Minibinder variants against Carboxylicivirga phosphoglycerate mutase

A methionine projecting from a helix is the landmark of this site on Carboxylicivirga phosphoglycerate mutase, and our 72-residue minibinder gathers hydrophobic side chains around it.

The target sequence is: MKTLILARHAKTEQIGFMSSKSDFERELLPRGYSDSILVAESMKSKRIKPNLLITSKACRAEQTTERFANNLGIEPSNIVHEQFLYDGYTTSQLIDYLAQYDDHHETIMIIGHNPEIAMMAINFTDSDYLHFPTTGTISISFNTDKWSEINAREGKIEWFVSPKMLK

The starting binder is: MTVEEAFQEAIAKLNAKGIEFTEEQYNFLRGQFRRVHLALSDFSPESIIRKFFAFVEQAHKEGELNNLDKFR

Predicted starting complex, target first:
Amino acid sequence: MKTLILARHAKTEQIGFMSSKSDFERELLPRGYSDSILVAESMKSKRIKPNLLITSKACRAEQTTERFANNLGIEPSNIVHEQFLYDGYTTSQLIDYLAQYDDHHETIMIIGHNPEIAMMAINFTDSDYLHFPTTGTISISFNTDKWSEINAREGKIEWFVSPKMLK
Amino acid sequence: MTVEEAFQEAIAKLNAKGIEFTEEQYNFLRGQFRRVHLALSDFSPESIIRKFFAFVEQAHKEGELNNLDKFR
């Protein structure tokens, strides 16, 4: 069985009219950090430890990923940073990307952005609609031992959590 | 059907439900639709429009379109 965990980055500052900061550089709010810890602790209580974290290079996604890594005990060598998770991608591009990983990686977690995170979750599970608040996190299982064999619409939702559900 | 034509149809359906957009919101949603269309390129245009409609309708209910920074 292969498990794909998809998460939207945590709660992020707003950039005012006069800010010199780009969207790429927007940072988590204090609540974003605490929400990330809350979700990571929920995963830890379920004994869920991803083999690999793959994050968007946007600051807010990397900060979310750092909190997940720290709380779940993921070594930096098992964190991958990918620009395409910020720029945009197809389901088929994501499947091809995942297929490059060794099959001993049974659980891969991706930290990214809406709308892509929501649309990937919908496409993999053949769902009508899935709502992703910040730090919203879904686990999707595929009945295969190989990343090269996962397909759209073949995933099963195992669980979904959000900070609101845990408070 | 072109990406822009599909976007226009999705917006027309939202307008028919009484959801109106400022020019800033409209331009932002065009960018979001292009991302959704890319992400769901293996679906029919009709299905993409329905999923985008649901996504925007939920964002409207949550007041997220009043603060576009929170949308992405």

That methionine is target M119, and binder helices 2 and 3 cover it along with nearby P115. The loop between those helices meets target N123 and R153, while the binder's C-terminal tail runs past target Q14 toward R8, H9 and R60. All structures and outcomes here come from evaluating computer-modelled interfaces, not from measurements. Each round mutates the running best, initially the starting binder, and is compared with it.

1. With V36→Y + L38→T in helix 2, predicted affinity falls steeply. Binder V36 normally sits against target P115 and M119, and binder L38 against target T90. The variant cannot be placed reliably, so there are no new contacts to read. A tyrosine may be too large for the valine's space, but the two mutations cannot be judged separately.

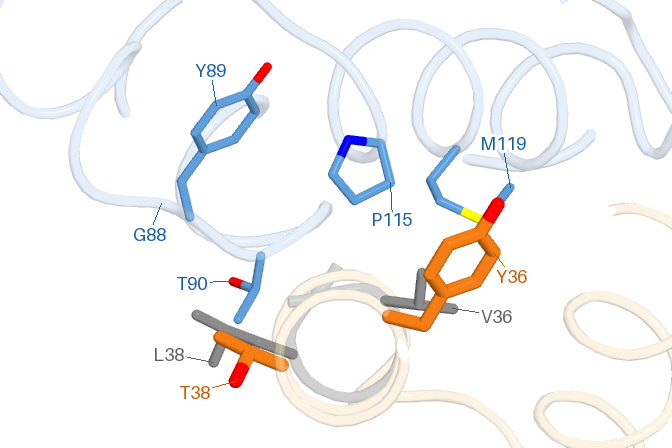
V36→Y + L38→T near target Y89, T90, P115 and M119, with old side chains gray, new ones orange and target residues blue. Each close-up shows one of several predicted models, with close polar atoms joined by dashes; the text counts only contacts that most of the models share.

2. S41→E, in the loop after helix 2, leaves predicted affinity about where it was. The serine only grazes target T90, whereas glutamate lies against it and hydrogen-bonds to target T90 and S92. Those bonds may merely repay the cost of taking a carboxylate out of water. The starting binder remains the running best.

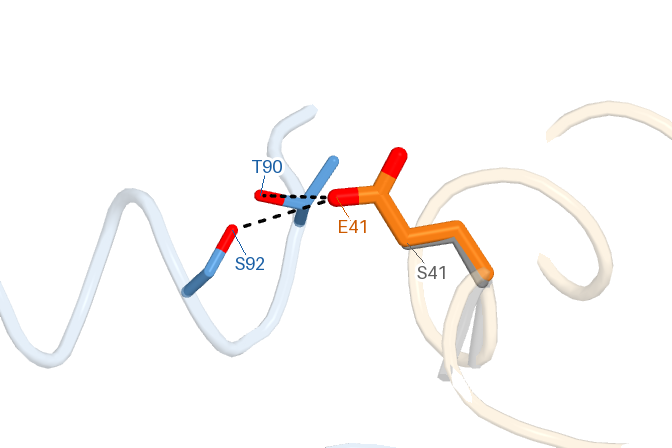
S41→E beside target T90 and S92.

3. The tail mutation D69→Q is predicted to bind more tightly and becomes the running best. Glutamine preserves the aspartate's contact with target Q14 and its hydrogen bonds with target R26 and the I15 backbone, and adds packing against I15 and R26. The longer, neutral side chain seems to fit more closely, although binder K70 slips off target Q14.

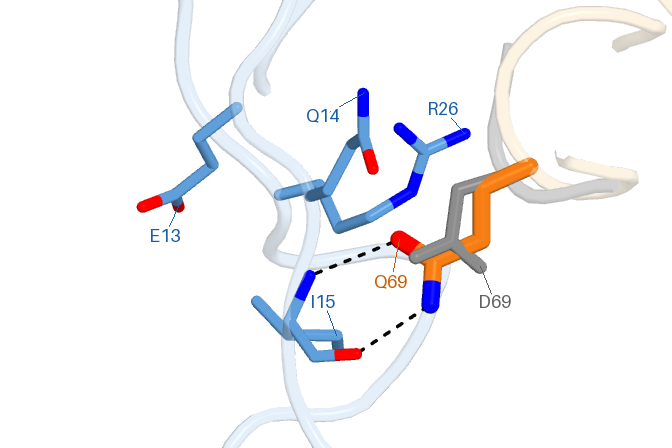
D69→Q among target E13, Q14, I15 and R26.

4. F55→Y, in helix 3, makes little difference to predicted affinity and is not kept. Either ring rests on target N114, P115 and M119. Tyrosine gives up target A118, while binder Q32 picks up target P115. The added hydroxyl appears tolerated but finds no hydrogen-bond partner on the target.

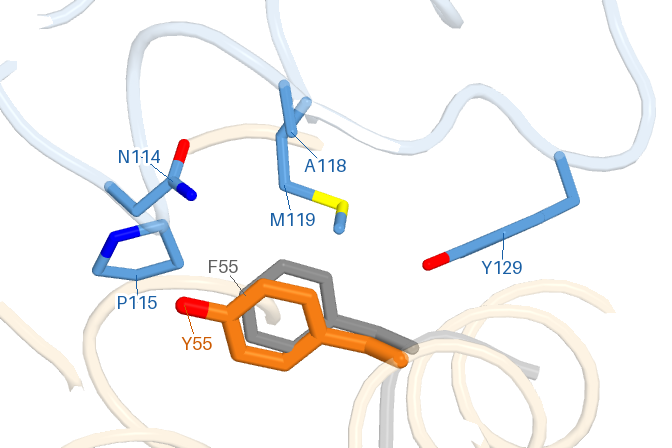
F55→Y with target N114, P115, A118, M119 and Y129.

5. With F71→Y in the tail, the modelled interface deteriorates sharply. Both residues hydrogen-bond to target R8 through their backbone, and nothing else visibly changes, so the contacts do not explain the loss.

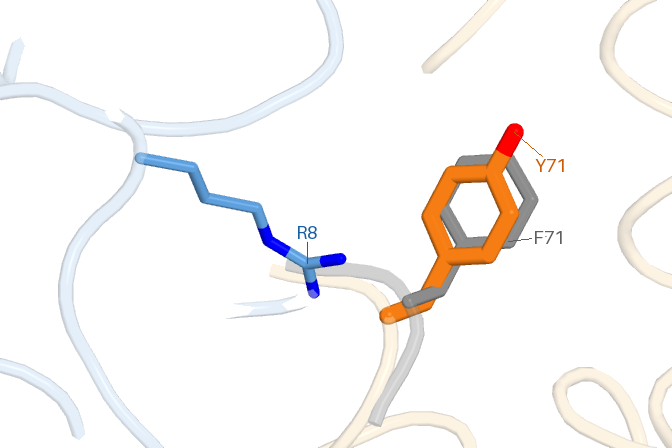
F71→Y next to target R8.

6. The S41→Y variant is predicted to bind more weakly. Where serine hardly reaches the target, tyrosine lies across target T90 and S92 and hydrogen-bonds to the latter, while binder F55 loses target A118. Perhaps the loop accommodates a rigid ring less easily than a flexible glutamate; in neither case do added contacts bring a gain.

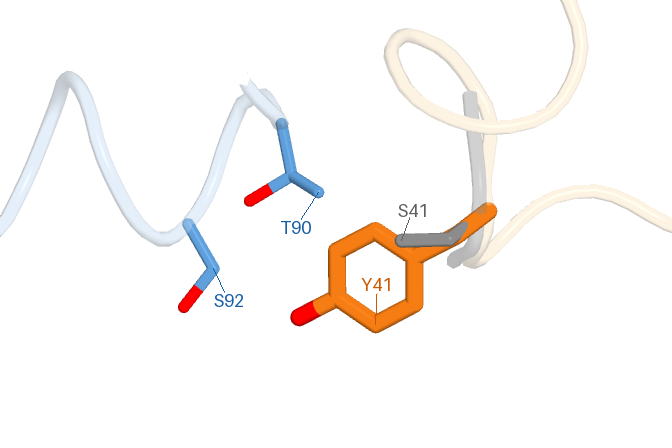
S41→Y beside target T90 and S92.

7. Q69→V lowers predicted affinity. Valine still engages target R26 through packing and a backbone hydrogen bond, but lets go of target Q14 and I15, and binder F55 again leaves target A118. A short, branched hydrocarbon cannot replace the glutamine's amide, which plausibly accounts for the decline.

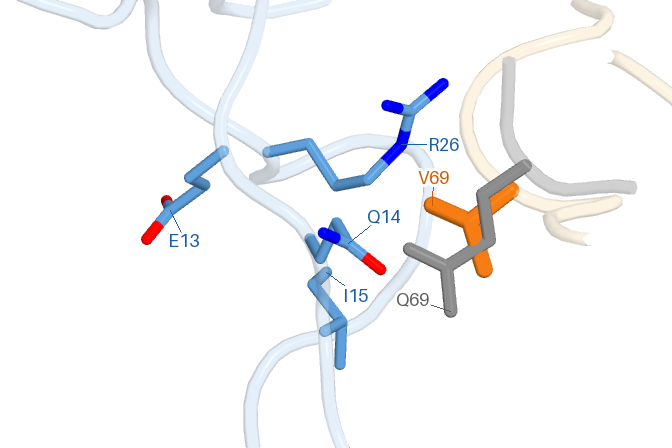
Q69→V among target E13, Q14, I15 and R26.

8. Predicted affinity falls with D42→S, in the loop between helices 2 and 3. Aspartate hydrogen-bonds to target N123 and holds target R153 by a salt bridge and a backbone hydrogen bond. Serine only brushes these residues, presumably because it has neither the charge nor the reach to anchor the loop.

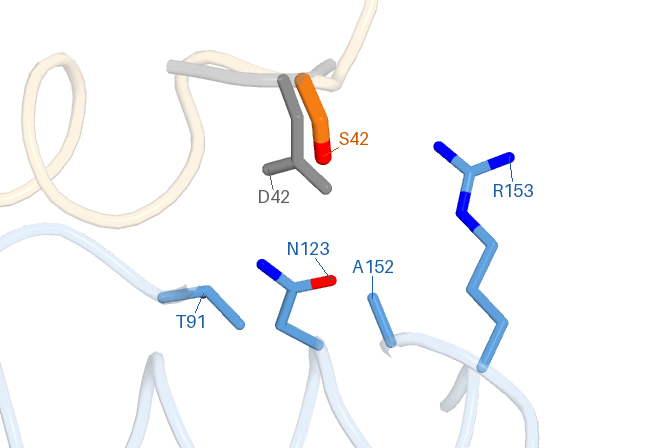
D42→S with target T91, N123, A152 and R153.

9. L40→A, in helix 2, is predicted to bind far more weakly. Leucine fills the space against target M119 and N123, which alanine scarcely reaches. Binder A39 gains a backbone hydrogen bond to target N123, but binder D42 loses its bond there, and binder F55 comes off target N114 and P115. The leucine seems to position its neighbours as well as bury surface.

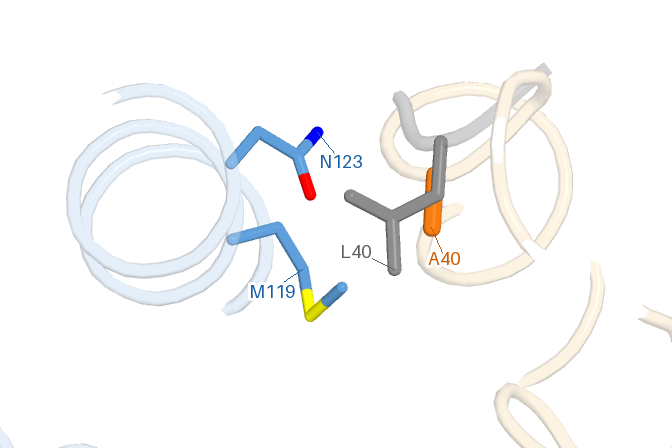
L40→A facing target M119 and N123.

10. After R35→N, also in helix 2, predicted affinity drops a long way. Arginine stretches over target P115 and E116, forms a salt bridge with E116 and hydrogen-bonds to the target's D87 backbone. Asparagine makes only glancing contact, suggesting that this position needs length, positive charge or both.

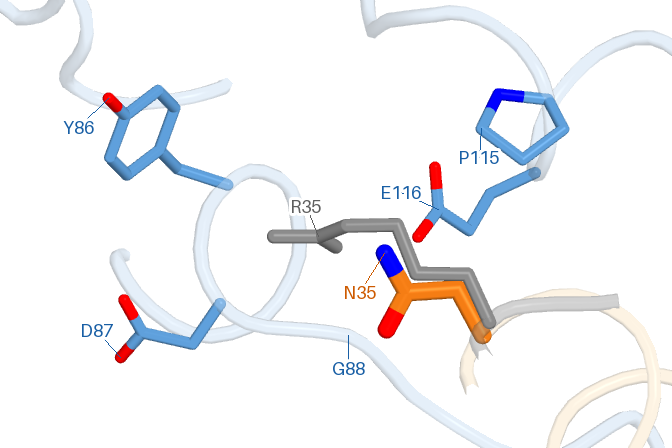
R35→N near target D87, P115 and E116.

11. With L40→M, the modelled interface deteriorates severely. Methionine keeps the leucine's contact with target M119 but misses N123. Binder D42 and F71 lose their backbone hydrogen bonds to target R153 and R8 respectively, and binder F55 loses target A118. Taken with the alanine result, this suggests that leucine's branched shape matters beyond simple hydrophobicity.

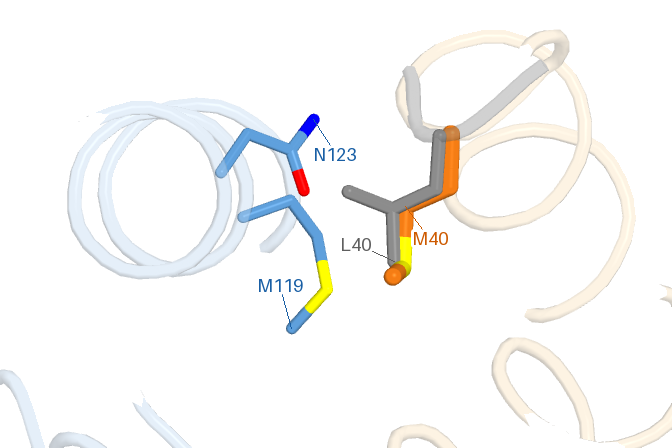
L40→M facing target M119 and N123.

12. D42→Q gives a design predicted to bind much more weakly. Glutamine abandons the aspartate's bonds to target N123 and R153 and lies loosely by target T91 and S92; the contact between binder F55 and target A118 also goes. Since both a shorter and a longer neutral residue fare poorly, the carboxylate is probably what counts.

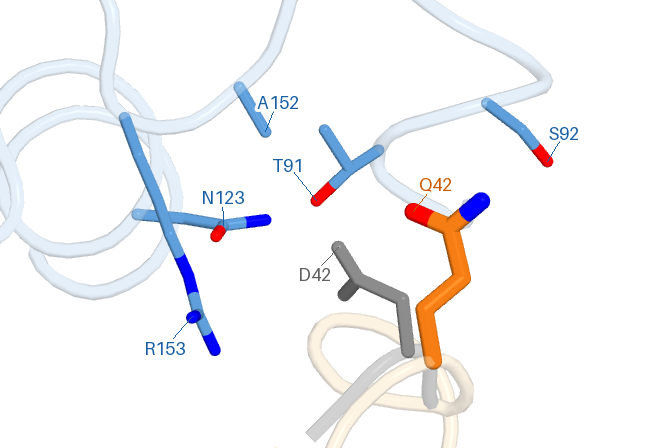
D42→Q with target T91, S92, N123 and R153.

13. For Q69→R, predicted affinity falls. Arginine still touches target I15 and keeps its backbone bond to target R26, but loses the hydrogen bond to I15 and the packing on Q14 and R26. Binder K70 regains target Q14, evidently without making up the difference. As with valine, the glutamine's fit is lost, and a positive charge near target R26 may add a penalty.

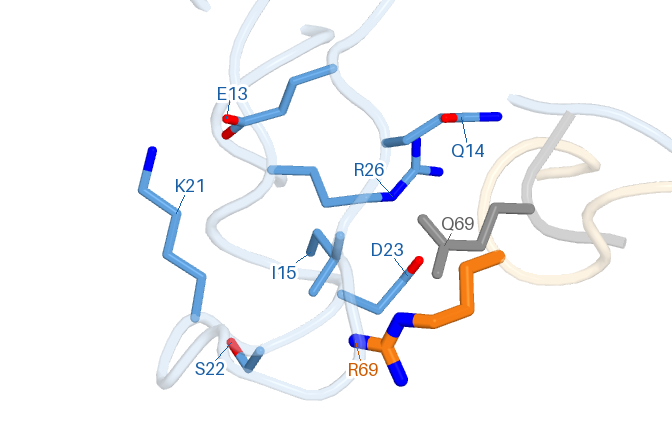
Q69→R among target Q14, I15, D23 and R26.

14. R35→K + E62→D causes a large fall in predicted affinity. Lysine retains the contact with target P115 and the salt bridge to E116, but loses the packing on E116 and the bond to the D87 backbone. Binder position 62, in helix 3, only skims target H131 either way. The missing guanidinium group is therefore the likelier cause, though the pairing leaves that unproven.

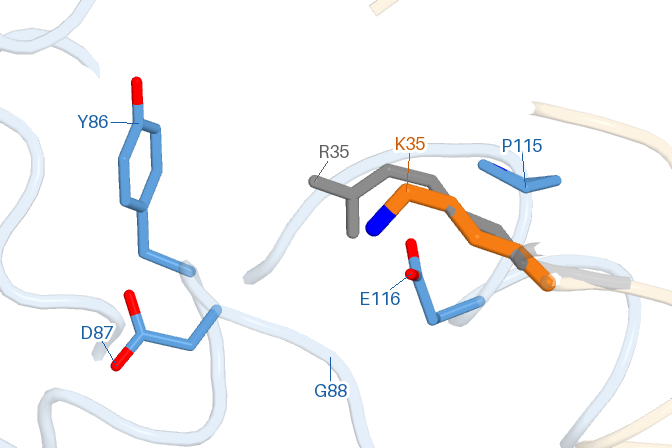
R35→K near target D87, P115 and E116.

15. With Y26→E + A54→L, predicted affinity rises, and both mutations enter the running best. Binder position 26, in helix 2, has no consistent target contact before or after, while position 54, in helix 3, rests on target Y129 in both designs. Binder K51 gains a hydrogen bond to the target's D128 backbone, and binder F55 loses target A118. Leucine may cover the tyrosine ring better, but neither mutation is tested alone.

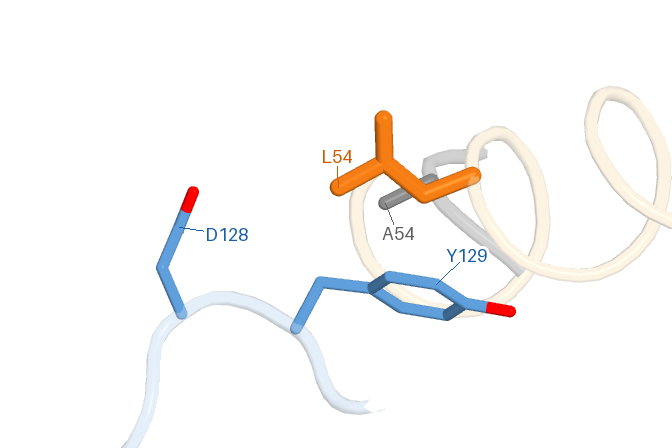
A54→L beside target D128 and Y129.

16. F43→L, in the loop after helix 2, improves the modelled interface and is carried forward. Phenylalanine touches target N123 and R153, leucine only R153. Binder F55 recovers target A118, but binder A39 leaves target M119, and the backbone hydrogen bonds linking binder D42 to target R153 and binder K51 to target D128 disappear. The contacts do not readily explain the gain; a smaller side chain may simply sit with less strain.

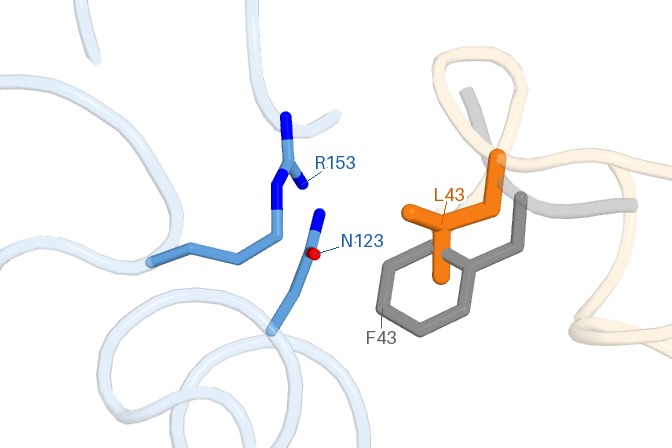
F43→L with target N123 and R153.

17. R72→E, at the binder's C-terminus, leaves predicted affinity essentially unchanged and is not kept. Arginine forms a salt bridge with target E116, lies on H113 and bonds to the Y86 and N114 backbones, but sits near positive R60. Glutamate makes backbone hydrogen bonds to target R8, H9 and N114, but sits near negative D23. Binder R35 switches its hydrogen bond from target D87 to N114, and binder L38 and K51 lose interactions with target Y89 and D128. The changes apparently balance.

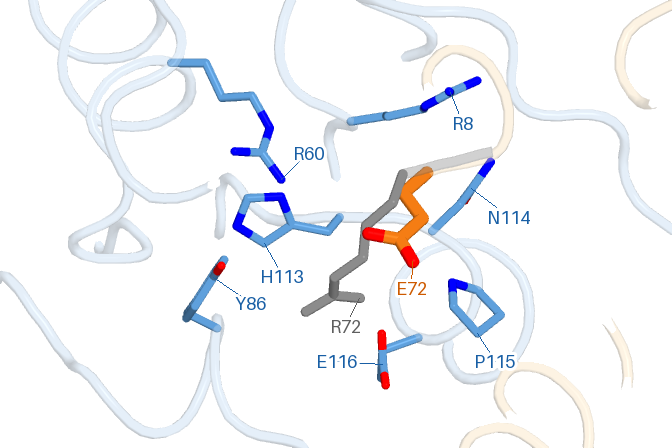
R72→E among target R8, R60, Y86, H113, N114 and E116.

The best design overall is that of round 16, carrying Y26→E + F43→L + A54→L + D69→Q. It is predicted to bind far more tightly than the start, and its interface is modelled with confidence.

Its sequence is: MTVEEAFQEAIAKLNAKGIEFTEEQENFLRGQFRRVHLALSDLSPESIIRKFFLFVEQAHKEGELNNLQKFR

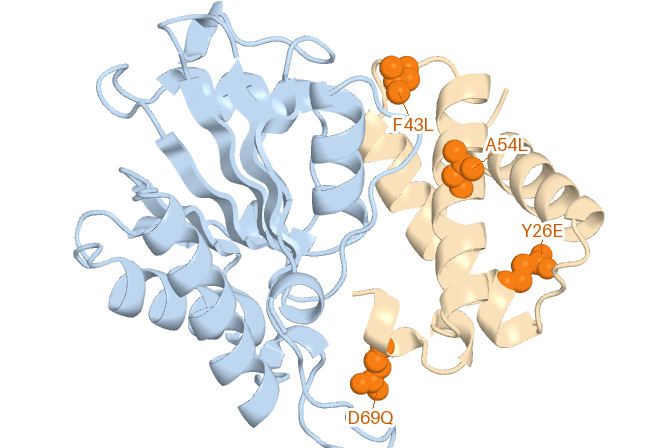
The whole final complex, with the target pale blue, the binder pale orange and side chains that differ from the start as orange spheres.

The predictions favor a closely fitted hydrophobic centre flanked by charged anchors. At the centre, binder V36, L40 and F55 cover the target's P115 and M119 patch. Position 40 prefers leucine, while position 55 accepts phenylalanine or tyrosine. The anchors are an arginine at binder 35, reaching target E116 and the D87 backbone, and an aspartate at binder 42, engaging target N123 and R153.

Around these, the models favor glutamine at binder 69 against target Q14, I15 and R26, leucine at binder 43 against target R153, and phenylalanine over tyrosine at binder 71. Leucine at binder 54, over target Y129, is supported only together with glutamate at binder 26. Glutamate is tolerated without benefit at binder 41 and 72. In the binder, the predictions argue against shortening R35, neutralizing D42, shrinking or unbranching L40, putting tyrosine at 41, using valine or arginine at 69, and combining tyrosine at 36 with threonine at 38.